Tuning a nanobody against a Bacillus anthracis protein

A protein surface that mixes charged and nonpolar groups poses a chemical problem: a binder must displace water from the nonpolar ones without leaving the charges buried and unpaired. The site considered here, on the uncharacterized Bacillus anthracis protein pXO2-72/BXB0098/GBAA_pXO2_0098, combined aromatic side chains on strands, acidic ones on a helix, and loops rich in lysine and arginine.

The target sequence was: MLFMLDEIMTPREACDRWGITQEALRMKLKRGKDSELVDKLIREGKLKYYRPIEKKRGEWILTVEAMKILFPKSNRSFIIK

The starting nanobody (VHH) was: QVQLVESGGGMVQPGGSLRLSCAASGFPFITYDMSWVRRAPGKGPEWVSTIKWEDDSTSYADSVKGRFTISRDNAKNTLYLQMNSLKPEDTALYYCARIRDRNGKDVHDHWGQGTQVTVSS

The predicted pose of the binder on its target:
Amino acid sequence: MLFMLDEIMTPREACDRWGITQEALRMKLKRGKDSELVDKLIREGKLKYYRPIEKKRGEWILTVEAMKILFPKSNRSFIIK
Amino acid sequence: QVQLVESGGGMVQPGGSLRLSCAASGFPFITYDMSWVRRAPGKGPEWVSTIKWEDDSTSYADSVKGRFTISRDNAKNTLYLQMNSLKPEDTALYYCARIRDRNGKDVHDHWGQGTQVTVSS
């Protein structure tokens, strides 16, 4: 499966495009209600967590497809020109 | 399928050391908080230590603070417990456990078969 760069996002870009806060994204991805869904997205290569060797906080790398599945009713479907 | 396999237990004298390992498979280990829990003979489960997935921040039961160190190696999908200055009271079956949030509380939703630690007096 190939992803083009504009289908891959940092958390900041994903939040901007879906009209959500970084806290809302963090709460969705943490291990709770949606854990099985998040696990599936990681297994399918649609979501990834990268952690630096130095044990600092890592960062999620997200696809447009993962965000559509995680936030299917987000109102950011209309884009301001 | 989720699997957690503990190892490294054994018999040691008081004051000795052991290092426990827990091999994890079947889930994205790097994004889960993990704990060690122990069960001494005739007692219920006792939480020992937790390591958080995001920043490796750690917490310990008062009974083991300063003696035990939890760590993880995300490249090897392995959780560790370094146990120093062991006491007879540390004798127990030690489990590694995966943590999940249920209704705002941390719950251990999977654990292995455990590894026996025996500290002879």
């Amino acid at each position: 499966m190939l992803f083009m760069l504009d289908e891959i996002m940092t958390p900041r870009e994903a939040c901007d495009r879906w009209g959500i806060t970084q806290e809302a994204l963090r709460m969705k991805l943490k291990r709770g209600k949606d854990s099985e869904l998040v696990d599936k997205l990681i297994r399918e290569g649609k979501l990834k967590y990268y952690r630096p060797i130095e044990k600092k906080r890592g960062e999620w790398i997200l696809t447009v497809e993962a965000m559509k599945i995680l936030f299917p009713k987000s109102n950011r479907s209309f884009i301001i020109k | 399928q989720v699997q957690l396999v503990e190892s490294g237990g054994g018999m040691v004298q008081p004051g000795g050391s052991l290092r426990l390992s827990c091999a994890a498979s079947g889930f994205p280990f790097i994004t889960y908080d993990m704990s060690w829990v122990r069960r001494a003979p005739g007692k219920g489960p006792e939480w020992v230590s937790t390591i958080k997935w995001e920043d490796d921040s750690t917490s310990y039961a008062d009974s083991v603070k300063g003696r035990f160190t939890i760590s993880r190696d995300n490249a090897k999908n392995t959780l560790y417990l370094q146990m120093n200055s062991l006491k007879p009271e540390d004798t127990a079956l030690y489990y590694c456990a995966r943590i999940r949030d249920r209704n705002g509380k941390d719950v251990h939703d999977h654990w292995g078969q455990g590894t026996q630690v025996t500290v002879s007096s």

Residues were numbered sequentially along each chain, not by an antibody scheme, and belong to the nanobody unless marked as the target's. All structures and effects described here were predicted by computation, and none was checked by experiment.

The first mutant was T31->V/W53->F/R100->Y/D101->I. T31 in CDR1 and W53 in CDR2 lay against target Y49 and W60, with T31 also hydrogen-bonded to target R31. In CDR3, R100 and D101 formed salt bridges with target E36 and K30, respectively. The mutant scored below the starting design. It could not be placed reliably on the target, so the loss of the CDR3 charges was only a possible cause.

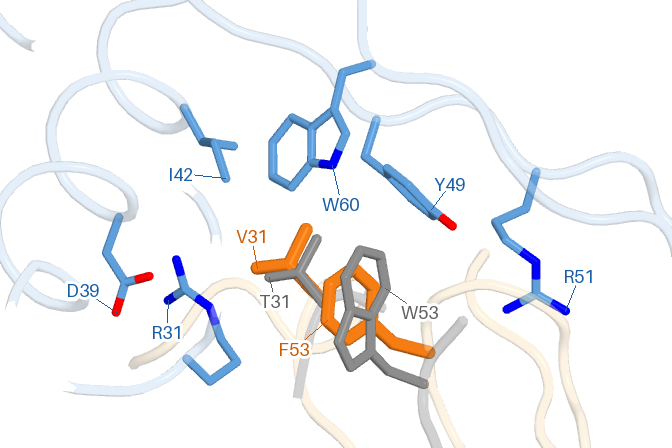
T31->V/W53->F near target R31, Y49 and W60, with old side chains in gray, new ones in orange and target residues in blue. The close-ups each come from a single predicted structure, whose polar contacts are dashed; only those that persist from model to model count as bonds in the text.

T31->V/W53->F/S57->K/H108->Y combined the same changes beside target Y49 and W60 with changes at S57 in CDR2 and H108 in CDR3, neither of which had a stable target contact. The predicted effect was strongly positive, and this became the running best. V31 gave up the hydrogen bonds to target R31 and nestled against target I42, Y49 and W60, while F53 kept the tryptophan's contacts. K57 and Y108 found no steady partners. Both CDR3 salt bridges disappeared, but E54 gained backbone hydrogen bonds with target Y49 and G58. CDR2 may have settled more closely, although no single change could be credited.

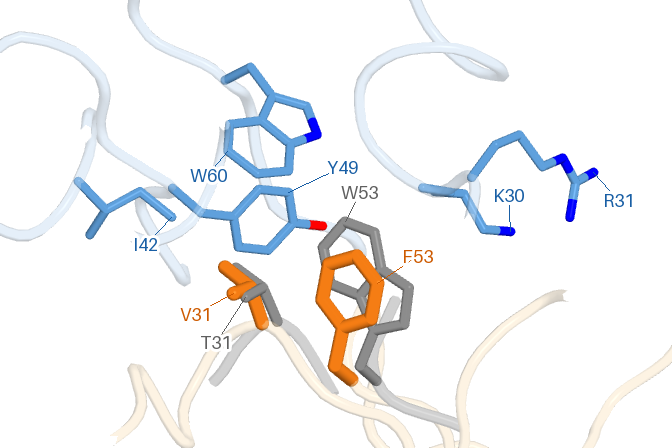
T31->V/W53->F beside target R31, I42, Y49 and W60.

V31->T/R100->K altered the valine on that nonpolar patch and the arginine, now hydrogen-bonded to target S35 and the backbone of target G32. The pair was predicted to be tolerated, with no gain, so the running best stood. T31 recovered its bonds to target R31, K100 merely rested on target G32, and D101 again paired with target K30. Gains and losses may have cancelled.

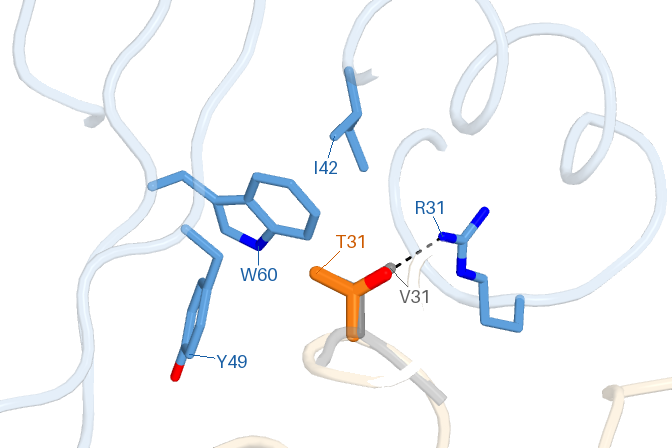
V31->T among target R31, I42, Y49 and W60.

E54->W replaced the CDR2 glutamate that lay against target Y49 and R57 and made backbone hydrogen bonds with target Y49, R51 and G58. It scored far below the running best. No dependable pose emerged, but a bulky indole might not fit where the chains approached so closely, and it also removed a negative charge from basic surroundings.

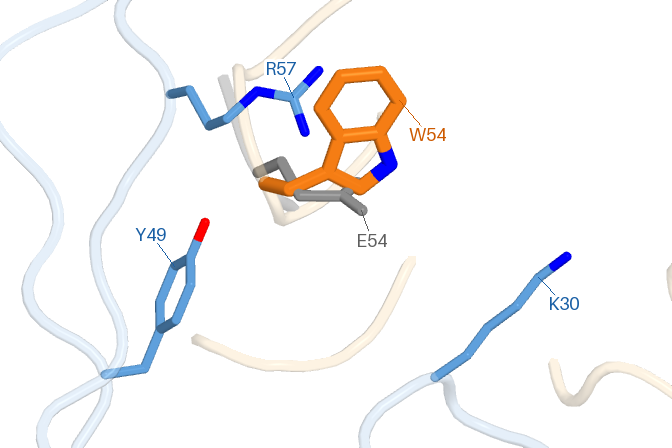
E54->W with target K30, Y49 and R57.

In D56->Y/R100->H, the old CDR2 aspartate had formed a salt bridge with target R51, and the arginine had bonded to target G32 and S35. The predicted effect was negative. Y56 leaned on target R51 and H100 on target R31 and G32, without the former polar bonds. Ring packing was probably a poor substitute, though the cost could not be divided between the changes.

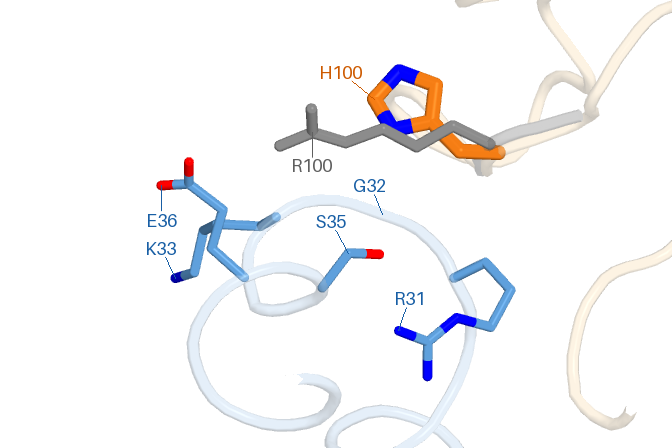
R100->H near target R31, G32, S35 and E36.

R98->Y changed a CDR3 residue that had no lasting contact with the target. It was predicted to be severely damaging. The tyrosine made no steady contact either, but E54 lost its packing on target Y49 and R100 its bond to target S35, while other bonds formed. These shifts did not readily explain so large an effect; R98 may have supported the shape of the loops.

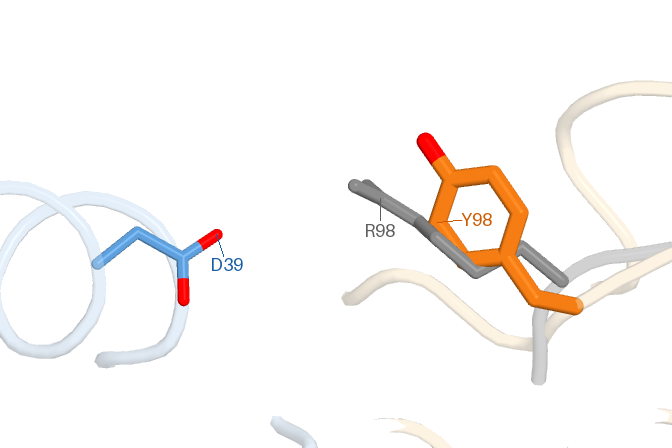
R98->Y shown with target D39.

Y32->H exchanged the CDR1 tyrosine that both touched and hydrogen-bonded to target D39. This change was expected to hurt. Histidine kept the bond but packed on target K33 instead, and I30, E54 and D55 lost packing on target R51, Y49 and R57, respectively. The larger tyrosine ring apparently helped to seat the whole nanobody.

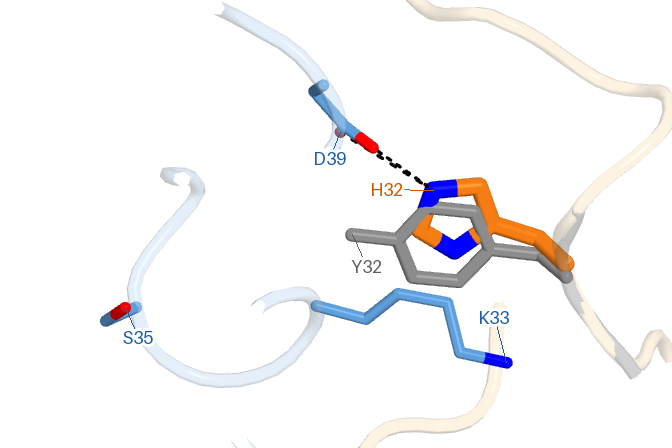
Y32->H beside target K33, S35 and D39.

P28->R replaced the CDR1 proline resting on target D39 and I42. The predicted effect was strongly negative. The complex had no trustworthy geometry, but a long, flexible, charged side chain would plausibly suit this spot less than a compact ring that also stiffened the loop.

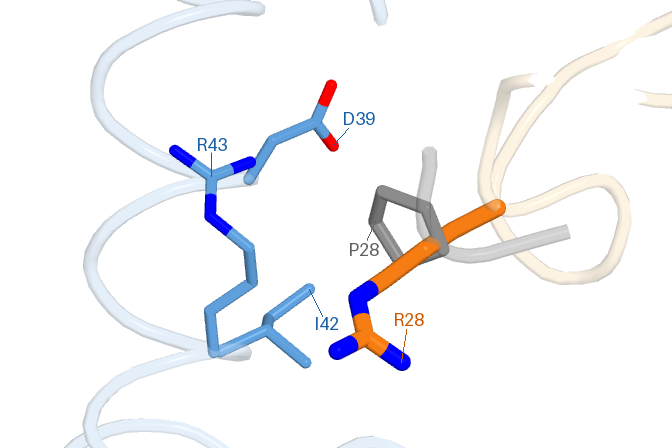
P28->R near target D39, I42 and R43.

Next came I30->E/V31->T/D101->S/V107->I. In CDR1, I30 had lain against target R51 and V31 on the nonpolar patch; in CDR3, D101 had a main-chain bond with target G32, and V107 had no regular partner. The mutant scored about level with the running best and was not kept. E30 made no stable contact, despite a charge complementary to target R51, while T31 and the S101 backbone bonded to target R31, and R100 paired with target E36. These polar gains may have offset the lost packing.

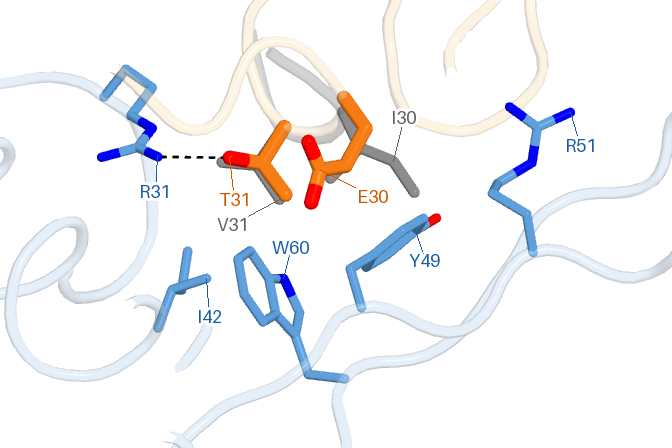
I30->E/V31->T with target R31, I42, Y49, R51 and W60.

D55->E/D101->L lengthened the CDR2 aspartate that formed a salt bridge with target R57 and replaced the one whose backbone bonded to target G32. It scored below the running best. E55 touched target K56 and R57 without the salt bridge, and L101 met target K30 and the backbone of target R31. V31 lost touch with target I42 and F53 its bond to target R51, suggesting a disturbance that reached the centre of the interface.

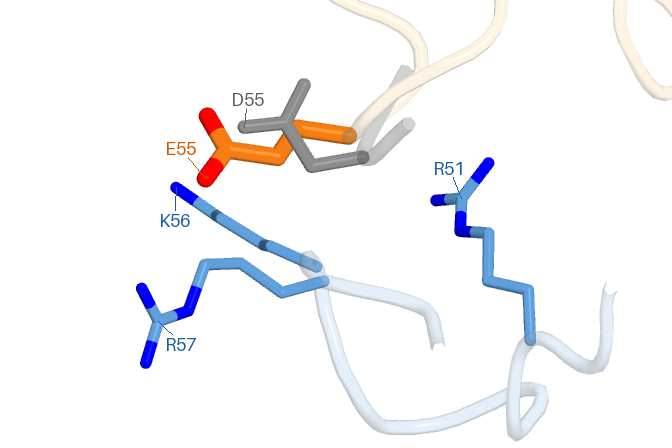
D55->E beside target R51, K56 and R57.

I99->V/D101->L joined the same leucine change to a shortening of I99, a CDR3 residue without a steady target contact. The combination was predicted to be advantageous and became the running best. V99 only grazed target R31, and the main-chain bond at position 101 moved from target G32 to R31. F53 gained packing on target R31, and R100 on target S35. A slightly repositioned CDR3 may have fitted the target loop more closely.

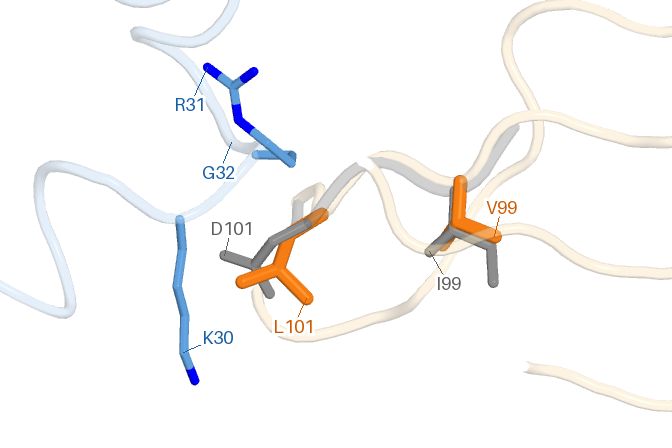
I99->V/D101->L along target K30, R31 and G32.

I30->W/Y32->K/R100->Q/L101->F involved I30 on target R51, Y32 on target R31 and D39, R100 on target R31, G32 and S35, and L101, whose backbone bonded to target R31. Together these changes were expected to hurt badly. No convincing placement was found; added bulk and the loss of the tyrosine and arginine contacts were all possible causes.

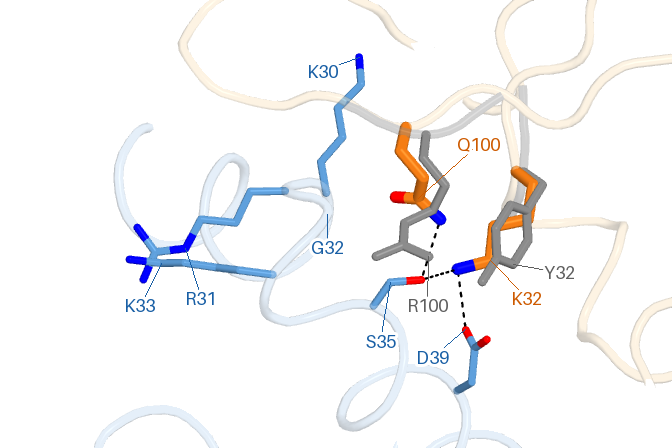
Y32->K/R100->Q near target R31, G32, S35 and D39.

I30->E/V31->T/L101->D/Y108->H changed the isoleucine on target R51 and restored starting residues at V31 on the nonpolar patch, L101 by target R31, and Y108, which lacked a stable contact. The predicted effect was roughly neutral, leaving the running best in place. E30 and H108 had no steady partners, T31 bonded to target R31, and D101 formed a salt bridge with target K30. The recently gained packing by F53 and R100 was lost, perhaps balancing the new bonds.

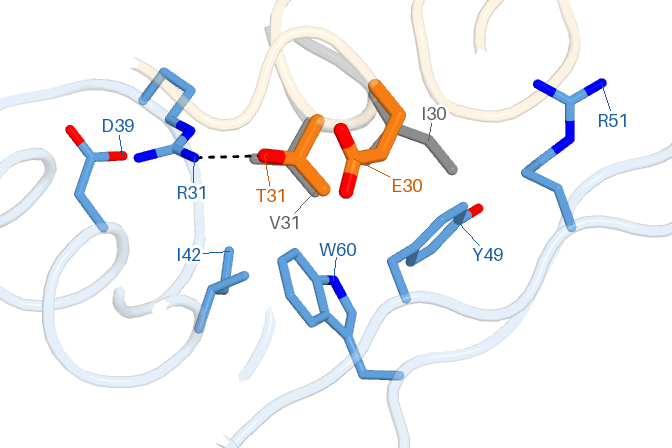
I30->E/V31->T among target R31, I42, Y49, R51 and W60.

L101->D alone replaced a leucine that met the target only through its main-chain bond with target R31. It scored slightly above the running best and took its place. Aspartate kept that bond and added packing and a salt bridge with target K30, a likely source of the small gain. Since position 101 was now restored, the earlier improvement could be traced to I99->V.

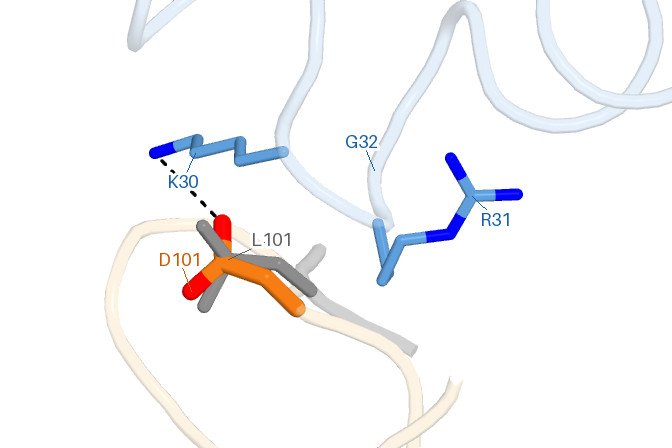
L101->D beside target K30, R31 and G32.

Y32->E/E54->L altered the tyrosine bonded to target R31 and D39 and the glutamate lying along target Y49, R51 and G58. The pair was predicted to be highly damaging. The resulting pose was too uncertain to interpret. A carboxylate near target D39 might have been repelled, and leucine removed an acid from a basic region, but neither change was tried alone.

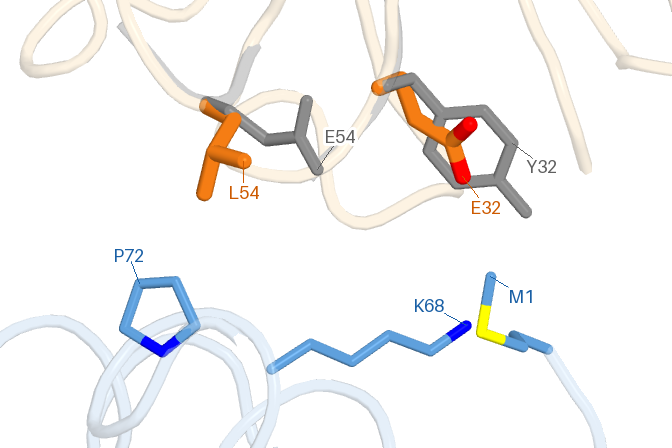
Y32->E/E54->L, with the old binder laid onto the new pose and target M1, K68 and P72 drawn.

D101->L/V107->I replaced the aspartate paired with target K30 and enlarged a valine that had no persistent target contact. The predicted effect was negative. L101 kept only the main-chain bond, I107 gained no partner, and R100 lost its packing on target R31 and its salt bridge with target E36. Weaker charge pairing in CDR3 was a likely reason, although I107 may have contributed.

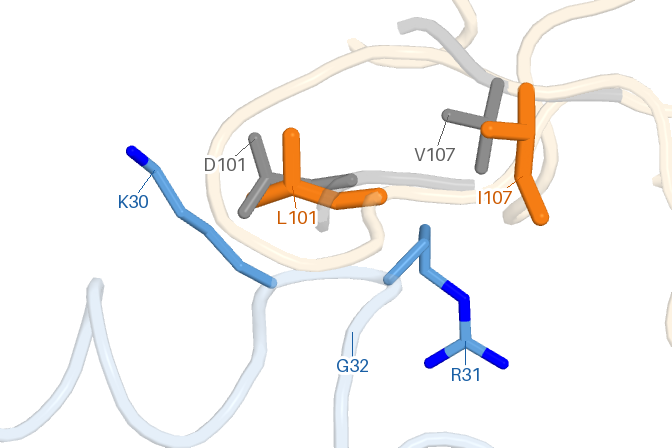
D101->L/V107->I with target K30, R31 and G32.

D101->E added a methylene to the same aspartate, which both touched target K30 and paired with its charge. The mutant scored below the running best. Glutamate retained the salt bridge and main-chain bond but no longer packed on the lysine, and R100 lost its packing on target S35. Side-chain length seemed to matter here as well as charge.

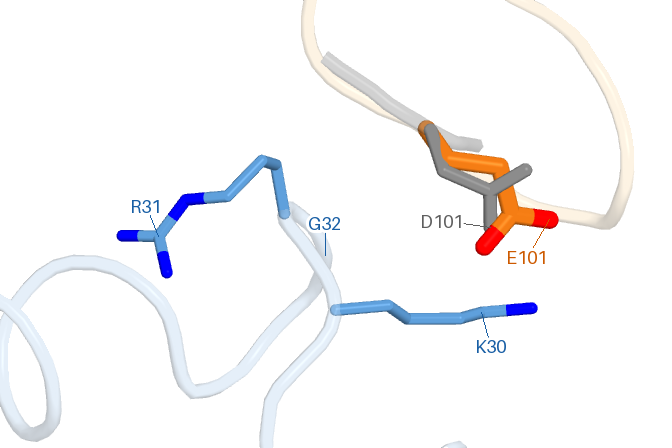
D101->E near target K30, R31 and G32.

The best design overall therefore carried T31->V/W53->F/S57->K/I99->V/H108->Y. It scored far above the starting nanobody, and its interface was predicted with moderate confidence.

Its sequence was: QVQLVESGGGMVQPGGSLRLSCAASGFPFIVYDMSWVRRAPGKGPEWVSTIKFEDDKTSYADSVKGRFTISRDNAKNTLYLQMNSLKPEDTALYYCARVRDRNGKDVYDHWGQGTQVTVSS

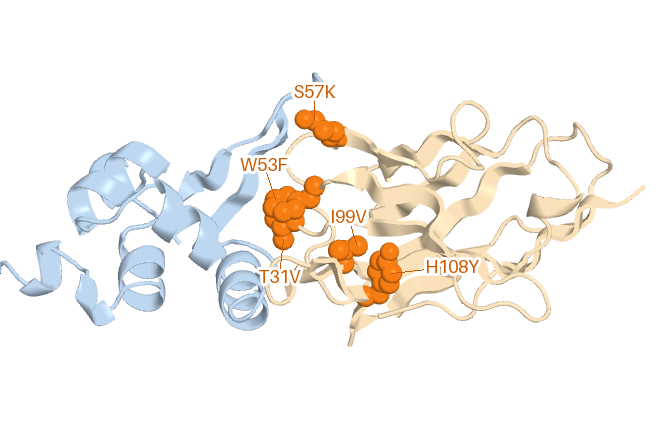
The final complex, with the target in pale blue, the binder in pale orange and side chains that differ from the start as orange spheres.

The predictions favored a nonpolar centre, with P28, V31 and F53 together covering target I42, Y49 and W60, and Y32 bridging target R31 and D39. Around it they favored acidic residues toward the basic parts of the target: E54 held by backbone bonds along the target strand, D55 by target R57, D56 paired with target R51 and, by a small margin over leucine, a short aspartate at 101 paired with target K30. In CDR3 they also favored R100 reaching target G32 and E36, valine at 99, and R98 despite its lack of direct contact. Glutamate at 30, threonine at 31 and lysine at 100 were tolerated in the combinations tried. The predictions argued against arginine at 28, histidine at 32, tryptophan at 54, tyrosine at 98 and glutamate at 101, and against exchanging several charged interface residues at once for aromatic or nonpolar ones.